# A helical minibinder against a SIR2-like protein

Target, a SIR2-like domain-containing protein from Frateuria aurantia: MALGKAEMDQWFSFLGYGAIDAAVWFVGIEPGGDPSQRGTDQTLSLKPVGDDQVRWDPCPEPVPASQRLSLAWRRPLEIMAKLNGAPAGADLRVNWDQRWSHVMAANMAPLPRIRETDRHMGLDRQAYRDQVRTQRGPLFARLFNDRQALPQLRVMVFHGLGAWRHYQFGHQFSVEPEASWPSIPGAPAFKTVCDMGRRRVIVGPSLTRASRVSCDALTEQLRVWSRQDDDWRTTI

Starting binder, 75 residues: LEYLLLFLQEMLKRRGGNGSEFRFQLENLMQQYENLKEDGASEEAIRFFIKVVYRFVKRLIEYFREEKRRRRRRR

The predicted pose of the binder on its target:
């Protein structure tokens, strides 16, 4: 089953799940699932990257309480719940809508991982990699820089350093050479690669692989920044 | 710095659609510069931003060199 151009354009405009106005966006590697089931989980209305007059109108989908929680979603929800004072081990399904109001869960690549057995999808792997580089990277950079579109955004966490490098997302942000990236205290695998004073970009390992200690240290850094920014608390 | 960004914008417009990726990246850089100005960014932050623009220009120059080589091979 091959994806047509219109379907590919819809997938490439899809941001993810959660709250578009969340202060923290967690941008993982790629969604789970089967690309052939695109329409059942997504609503897409964004215009393609590269149009001179394009202004993206993000349209994330709400997450139903019945949805199974993968680690890619569980970890961001746990981090933000702890940041906002939830006790350790809190049931994430309690206050579900409130918990998702603090999280935007997006992905660097818009399609689920394409296995060799999925060649019926008709994708050239190199062409797909190039499309992610030229369309998704600039999309997230535009959202990071457009204060009118996302006035509440404070931090984008890209979790998946391999994908970050593979898709060259660093070209889209104000980054120092990699050797100069400041570590997050207590979580040296997470690095601050862009700091615009009130908006920051963090890059680190996939949250599905990060240790609990590193996730807790990331949570603490986010808490420190949130306490230095009175507007952060009022946007929830 | 504003002169350089505006010059790059005009240059990319004259190249037509072949540089759409770079036009989009430049739009992001221009917005980032406006954000830095609005925030009253320090000289240090501005110098860092200049390094980012320098790296962008280097990538852009290499892109034009690659495009020129491709055109000559097609002839």
């Amino acid at each position: 089953m091959a994806l047509g151009k219109a379907e590919m354009d819809q997938w490439f405009s899809f941001l993810g799940y959660g709250a578009i106005d969340a202060a923290v966006w967690f941008v993982g590697i790629e969604p789970g699932g089967d690309p052939s089931q695109r329409g059942t989980d997504q609503t897409l209305s964004l215009k393609p990257v590269g149009d001179d007059q394009v202004r993206w109108d993000p349209c994330p989908e709400p997450v139903p309480a019945s949805q199974r929680l993968s680690l890619a979603w569980r970890r961001p929800l746990e981090i933000m719940a702890k940041l906002n004072g939830a006790p350790a081990g809190a049931d994430l399904r309690v206050n579900w809508d409130q918990r998702w109001s603090h999280v935007m869960a997006a992905n660097m690549a818009p399609l689920p991982r394409i296995r060799e057995t999925d060649r019926h999808m008709g994708l050239d792997r190199q062409a797909y990699r190039d499309q992610v580089r030229t369309q998704r990277g600039p999309l997230f950079a535009r959202l990071f820089n457009d204060r009118q579109a996302l006035p509440q955004l404070r931090v984008m966490v890209f979790h998946g350093l391999g994908a970050w490098r593979h898709y060259q997302f660093g070209h889209q942000f104000s980054v120092e050479p990699e050797a100069s990236w400041p570590s997050i205290p207590g979580a040296p695998a997470f690095k601050t690669v862009c700091d615009m004073g009130r908006r920051r970009v963090i890059v680190g390992p996939s949250l599905t692989r990060a240790s609990r200690v590193s996730c807790d240290a990331l949570t603490e850094q986010l808490r420190v920044w949130s306490r230095q920014d009175d507007d952060w608390r009022t946007t929830i | 710095l504003e002169y350089l960004l505006l010059f790059l914008q005009e240059m990319l417009k004259r190249r037509g659609g072949n540089g759409s990726e770079f036009r989009f990246q430049l739009e992001n850089l221009m917005q980032q510069y406006e954000n830095l100005k609005e925030d009253g960014a320090s000289e240090e932050a501005i110098r860092f931003f200049i390094k980012v623009v320098y790296r962008f220009v280097k990538r852009l120059i290499e892109y034009f060199r690659e495009e020129k080589r491709r055109r000559r091979r097609r002839r």

The site combined helical target residues, including R133, P138, N145 and H171–F173, with loops carrying R147, S174–P177 and M196. Binder helix 2 ran between salt bridges from E21 to target R133 and from D39 to target R147. On binder helix 3, R55 and R59 hydrogen-bonded to the target backbone at V175 and H171.

All structures and binding changes here were computed from predicted interfaces, not measured.

## The H171–V175 stretch and its neighbors

Step 1 combined binder mutations E27A and R59Y. E27 had no steady partner, while R59 lay against target H171 and bonded to its backbone. The pair appeared to impair predicted binding and was dropped. The variant could not be placed reliably, though losing arginine's hydrogen bond was a plausible cause.

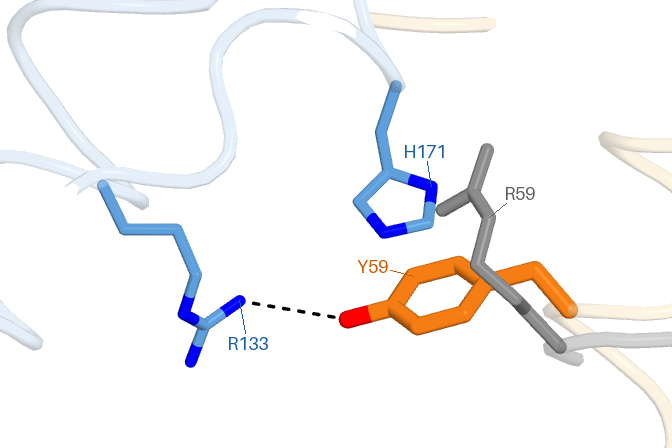
R59Y near target R133 and H171, with the old side chain gray, the new one orange and target residues blue. Dashes in these pictures mark polar contacts in a single prediction; only those that persist from model to model count as bonds in the text.

Step 2 made Q32R and V52Q. Q32 had rested on target N145 and M196, and V52 had only grazed target F173–V175. Through these mutations predicted affinity rose, giving a new best design so far. R32 kept M196 and hydrogen-bonded to N145 and the Q172 backbone, while Q52 touched S174 and bonded to the F173 backbone. Binder N28 also gained a backbone hydrogen bond with N145. Longer side chains able to donate hydrogen bonds probably suited this surface, but neither mutation could be credited alone.

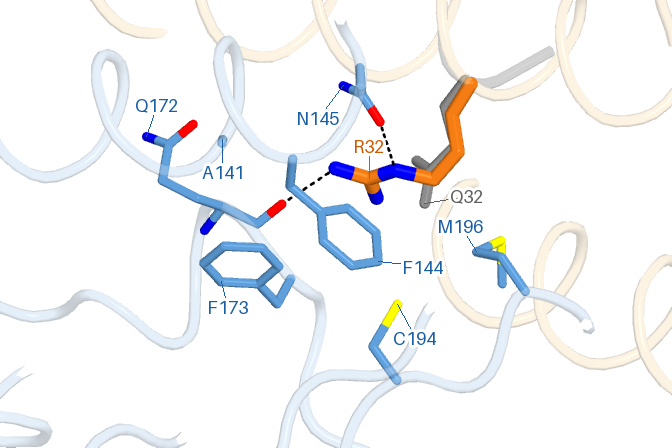
Q32R among target N145, Q172, F173 and M196.

Step 3 paired F48V with R59E. F48 now lay against target V193, C194 and M196, and R59 still held H171. Scored against the best design so far, the variant was predicted to bind far worse and was discarded. Its placement was uncertain. Valine has little reach, and glutamate cannot donate arginine's hydrogen bond, so either might have been responsible.

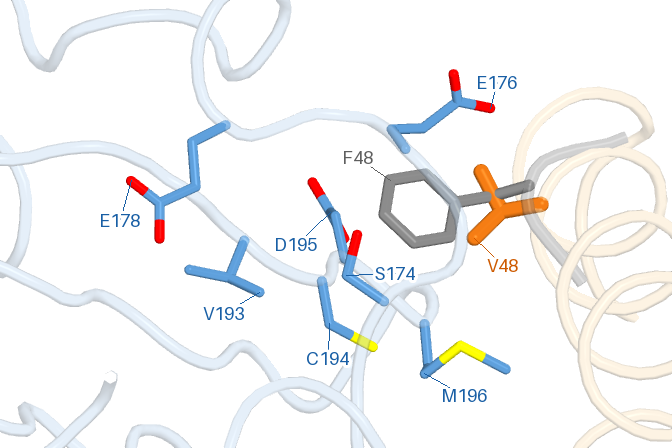
F48V near target V193, C194 and M196.

Step 4 tried Q52D alone, replacing the glutamine that touched target S174 and bonded to the F173 backbone. The predicted effect was much weaker binding, so Q52 stayed. No dependable pose emerged, but a short, negative side chain would plausibly be uncomfortable beside backbone carbonyls.

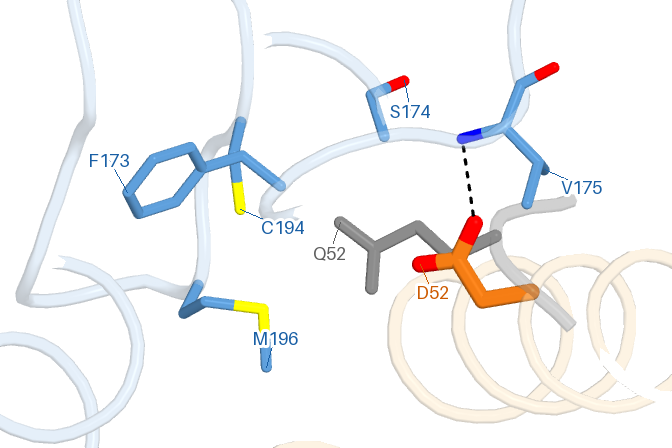
Q52D beside target F173, S174 and V175.

Step 5 made Q52Y and R59K, changing the residues bonded to the target backbone at F173 and H171. Once these were introduced, predicted binding became far weaker, and both were abandoned. The model could not settle on an arrangement. Tyrosine may have been too bulky, or lysine's charge may not have replaced arginine's reach and bonding geometry.

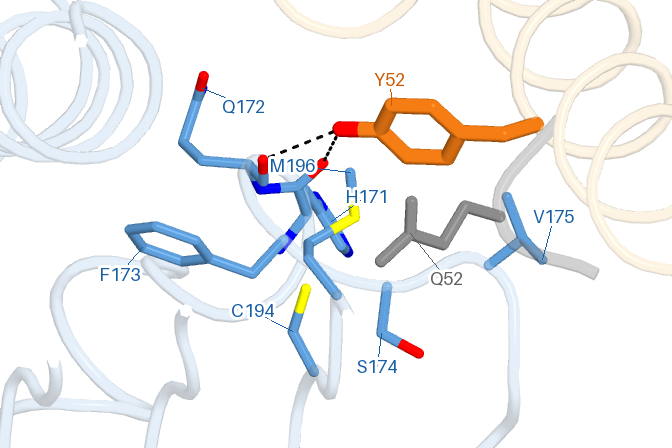
Q52Y along target H171–V175.

## Around N145 and M196

Step 6 introduced Q31R and R32F. Q31 touched target N145, while R32 bonded to N145 and Q172 and leaned on M196. The pair greatly weakened predicted affinity and was not kept. With no trustworthy pose, the reasons were tentative: phenylalanine could not make R32's hydrogen bonds, and R31 added positive charge near target R142.

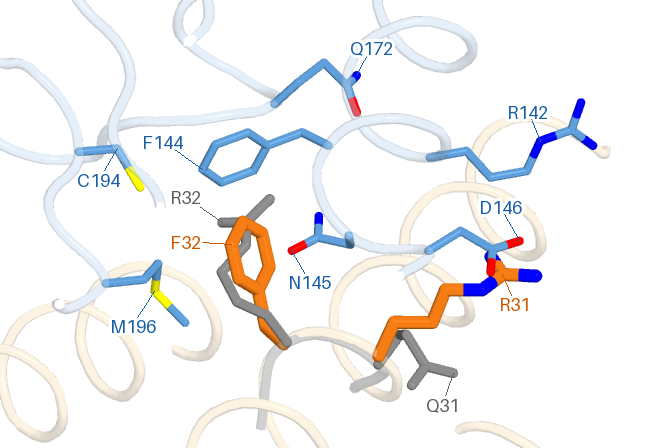
Q31R and R32F near target R142, N145, Q172 and M196.

Step 7 combined L36M and R59Q, at residues contacting target M196 and H171 respectively. These appeared to impair binding severely in the model and were set aside. The binder's position was unresolved. Every R59 replacement so far had accompanied a loss, suggesting that arginine mattered, although each had come with another mutation.

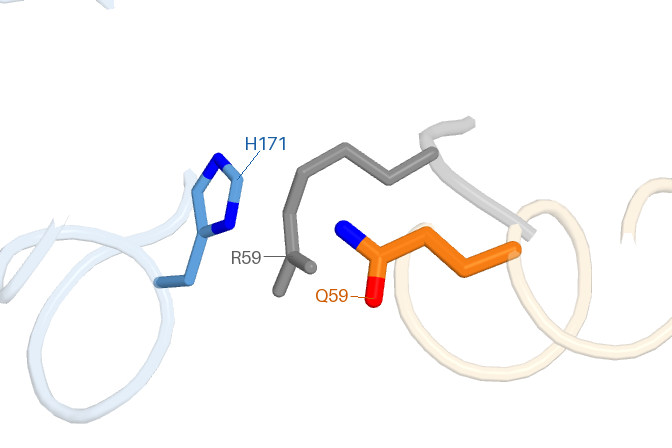
R59Q beside target H171.

Step 8 made A45E, where the small alanine sat against target M196. With this single mutation predicted affinity fell sharply, and A45 was retained. No reliable structure resulted, but glutamate may have crowded M196 or been repelled by nearby target D195.

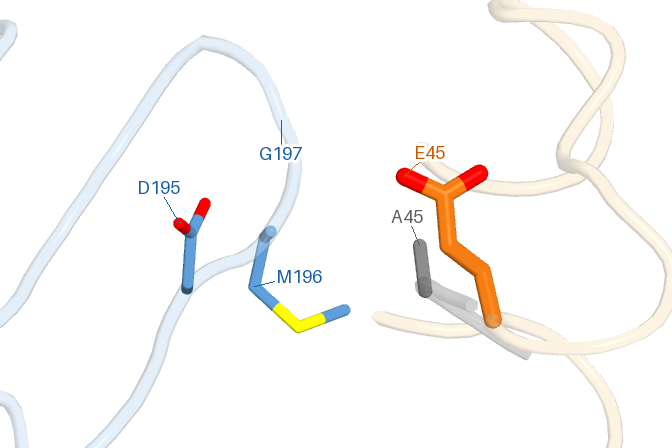
A45E near target D195, M196 and G197.

Step 9 paired N28L with R32H. N28 touched target A141 and had a backbone hydrogen bond with N145, and R32 linked N145, Q172 and M196. The variant's computed binding was judged far worse, and it went no further. Its pose was doubtful. Histidine was perhaps too short to span R32's partners, and leucine removed a polar group near N145.

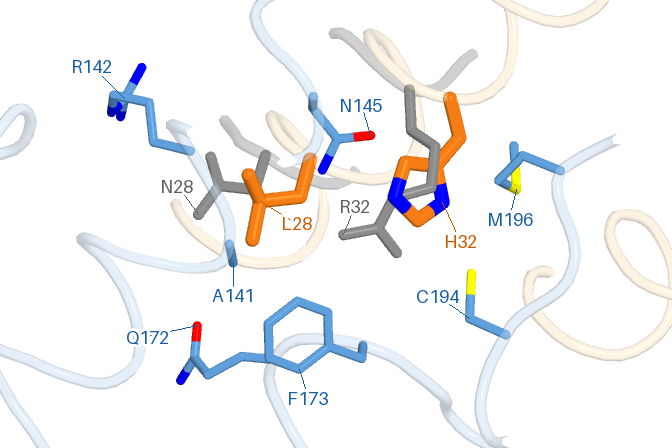
N28L and R32H near target A141, N145, Q172 and M196.

Step 10 tested F48Q, replacing the ring that lay on target V193, C194 and M196. The predicted effect was much stronger binding, and this became the best design so far. Q48 nestled against target D195 and hydrogen-bonded to its backbone, suggesting that this strand offered a polar partner that neither phenylalanine nor valine could use. The gain came even though R32 lost its bond to Q172 and Q52 its bond to F173, so those particular bonds seemed dispensable.

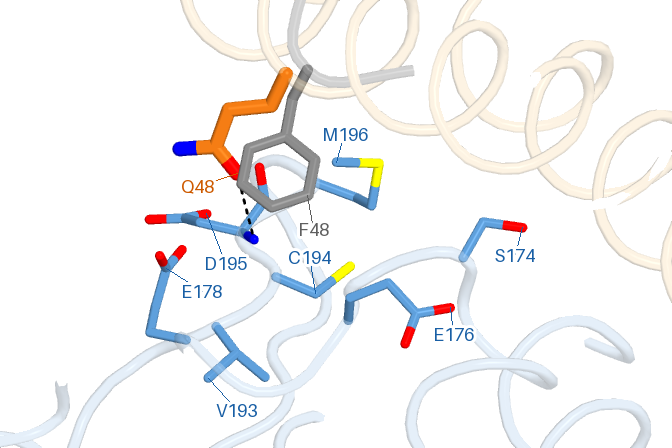
F48Q beside target V193–M196.

## The S174–P177 loop

Step 11 made L29P and R59E, at residues resting on target S174 and H171, with R59 also bonded to the H171 backbone. Once both were in place, the binder was predicted to be far weaker, and neither was kept. No convincing pose was found. Proline, which lacks a backbone NH, probably disturbed helix 2, on top of any cost of reversing R59's charge.

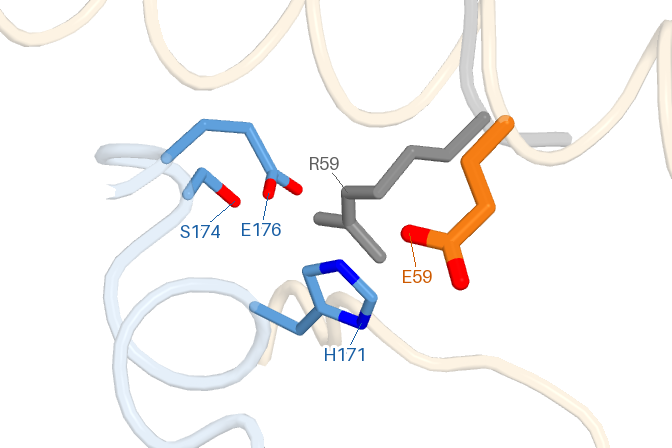
R59E near target H171, S174 and E176, with the variant laid onto the earlier design's pose.

Step 12 combined F24P and Q52M. F24 had no steady contact at this stage, and Q52 lay against target S174. The pair greatly weakened predicted affinity and was discarded. P24 just brushed target P138, and M52 rested on V175 instead of S174. These contacts explained little, though proline may again have strained the helix.

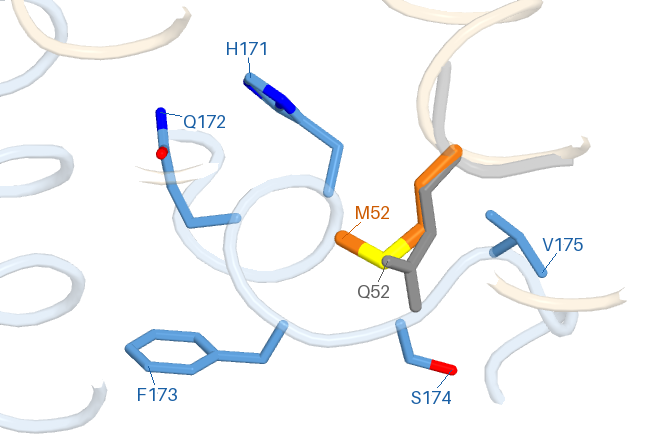
Q52M near target H171–V175, with the old binder laid onto the new pose.

Step 13 introduced K51R and R55Y. K51 had no steady partner, and R55 now lay along target V175 and E176. The mutations appeared to improve predicted binding and both entered the best design so far. R51 formed a salt bridge with E176, while Y55 lay against E176 and P177. Arginine plausibly reached the acid better than lysine, and aromatic rings often sit well on proline, but the two contributions were not separated.

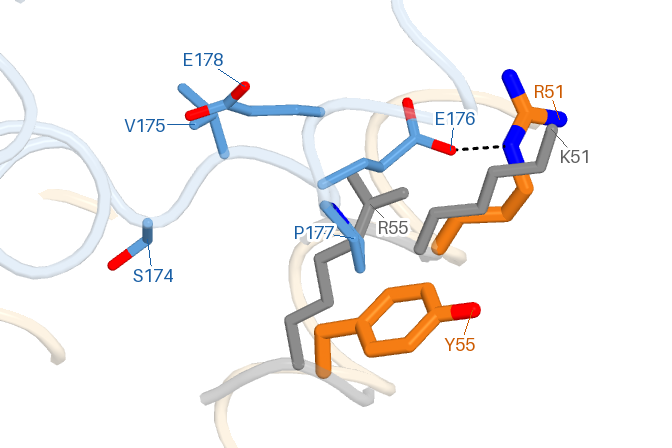
K51R and R55Y along target S174–E178.

## R147, D195 and the N145 helix

Step 14 made D39N and Q48N. D39 formed a salt bridge with target R147 and touched R198, while Q48 bonded to the D195 backbone and touched M196. With these mutations predicted affinity fell, so both were dropped. N48 kept the D195 bond but left M196, N39 only skimmed R147, and binder N35 lost its backbone hydrogen bond with R147. Gains at binder N28, R32 and A45 evidently did not compensate. The lost salt bridge was a likely cause, though shortening residue 48 may have contributed.

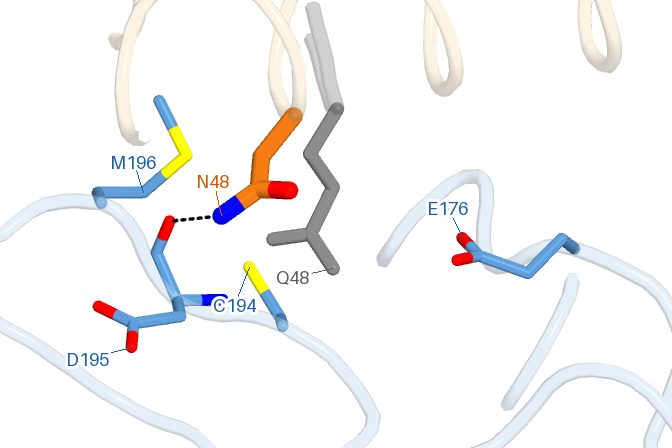
Q48N near target C194, D195 and M196.

Step 15 tried Q31M, at the glutamine resting on target N145. Its predicted binding was judged about equivalent to that of the best design so far, and Q31 stayed. M31 spread across target R142, N145 and D146, and binder E27 and N28 gained polar links to R142. However, binder N35 and E38 lost their hydrogen bond and salt bridge with R147, so gains and losses may have cancelled.

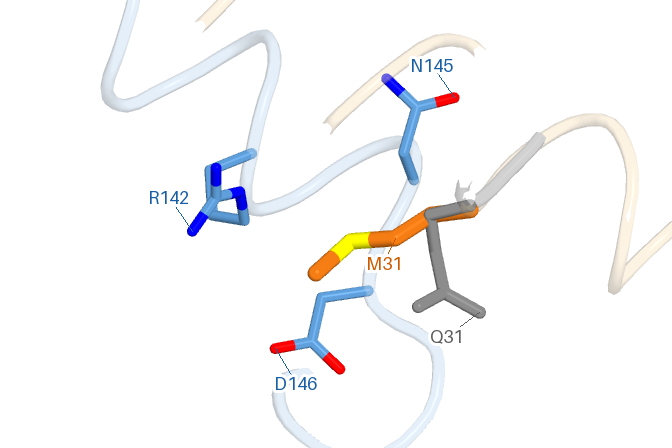
Q31M beside target R142, N145 and D146.

## What the target wants

The best design overall came from step 13 and carried Q32R, F48Q, K51R, V52Q and R55Y. Its interface was modelled with confidence, and it was predicted to bind far better than the start.

Final sequence: LEYLLLFLQEMLKRRGGNGSEFRFQLENLMQRYENLKEDGASEEAIRQFIRQVYYFVKRLIEYFREEKRRRRRRR

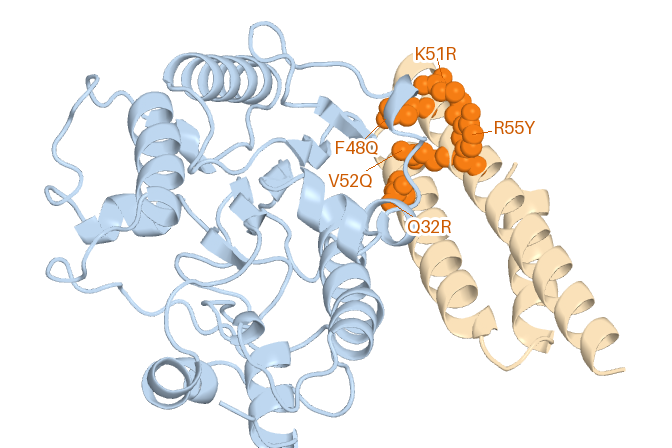
The final complex, with the target pale blue, the binder pale orange and side chains differing from the start as orange spheres.

On binder helix 2, the predictions favored a long hydrogen-bond donor at position 32, where the final arginine reached target N145, the F173 backbone and M196. Acidic residues faced the target's arginines, E21 meeting R133 and both E38 and D39 meeting R147. L29 and L36 supplied nonpolar contact with target S174 and M196, while position 31 accepted glutamine or methionine.

On helix 3, the clearest preference was glutamine at 48, bonding to the target's D195 backbone. The predictions also favored glutamine at 52 beside S174, arginine at 51 together with tyrosine at 55 against E176 and P177, and retaining R59 against H171.

They argued against acidic residues at binder positions 45 and 52. Less directly, since these came with other mutations, they discouraged prolines in helix 2, rings at 32, neutralizing D39 and replacing R59.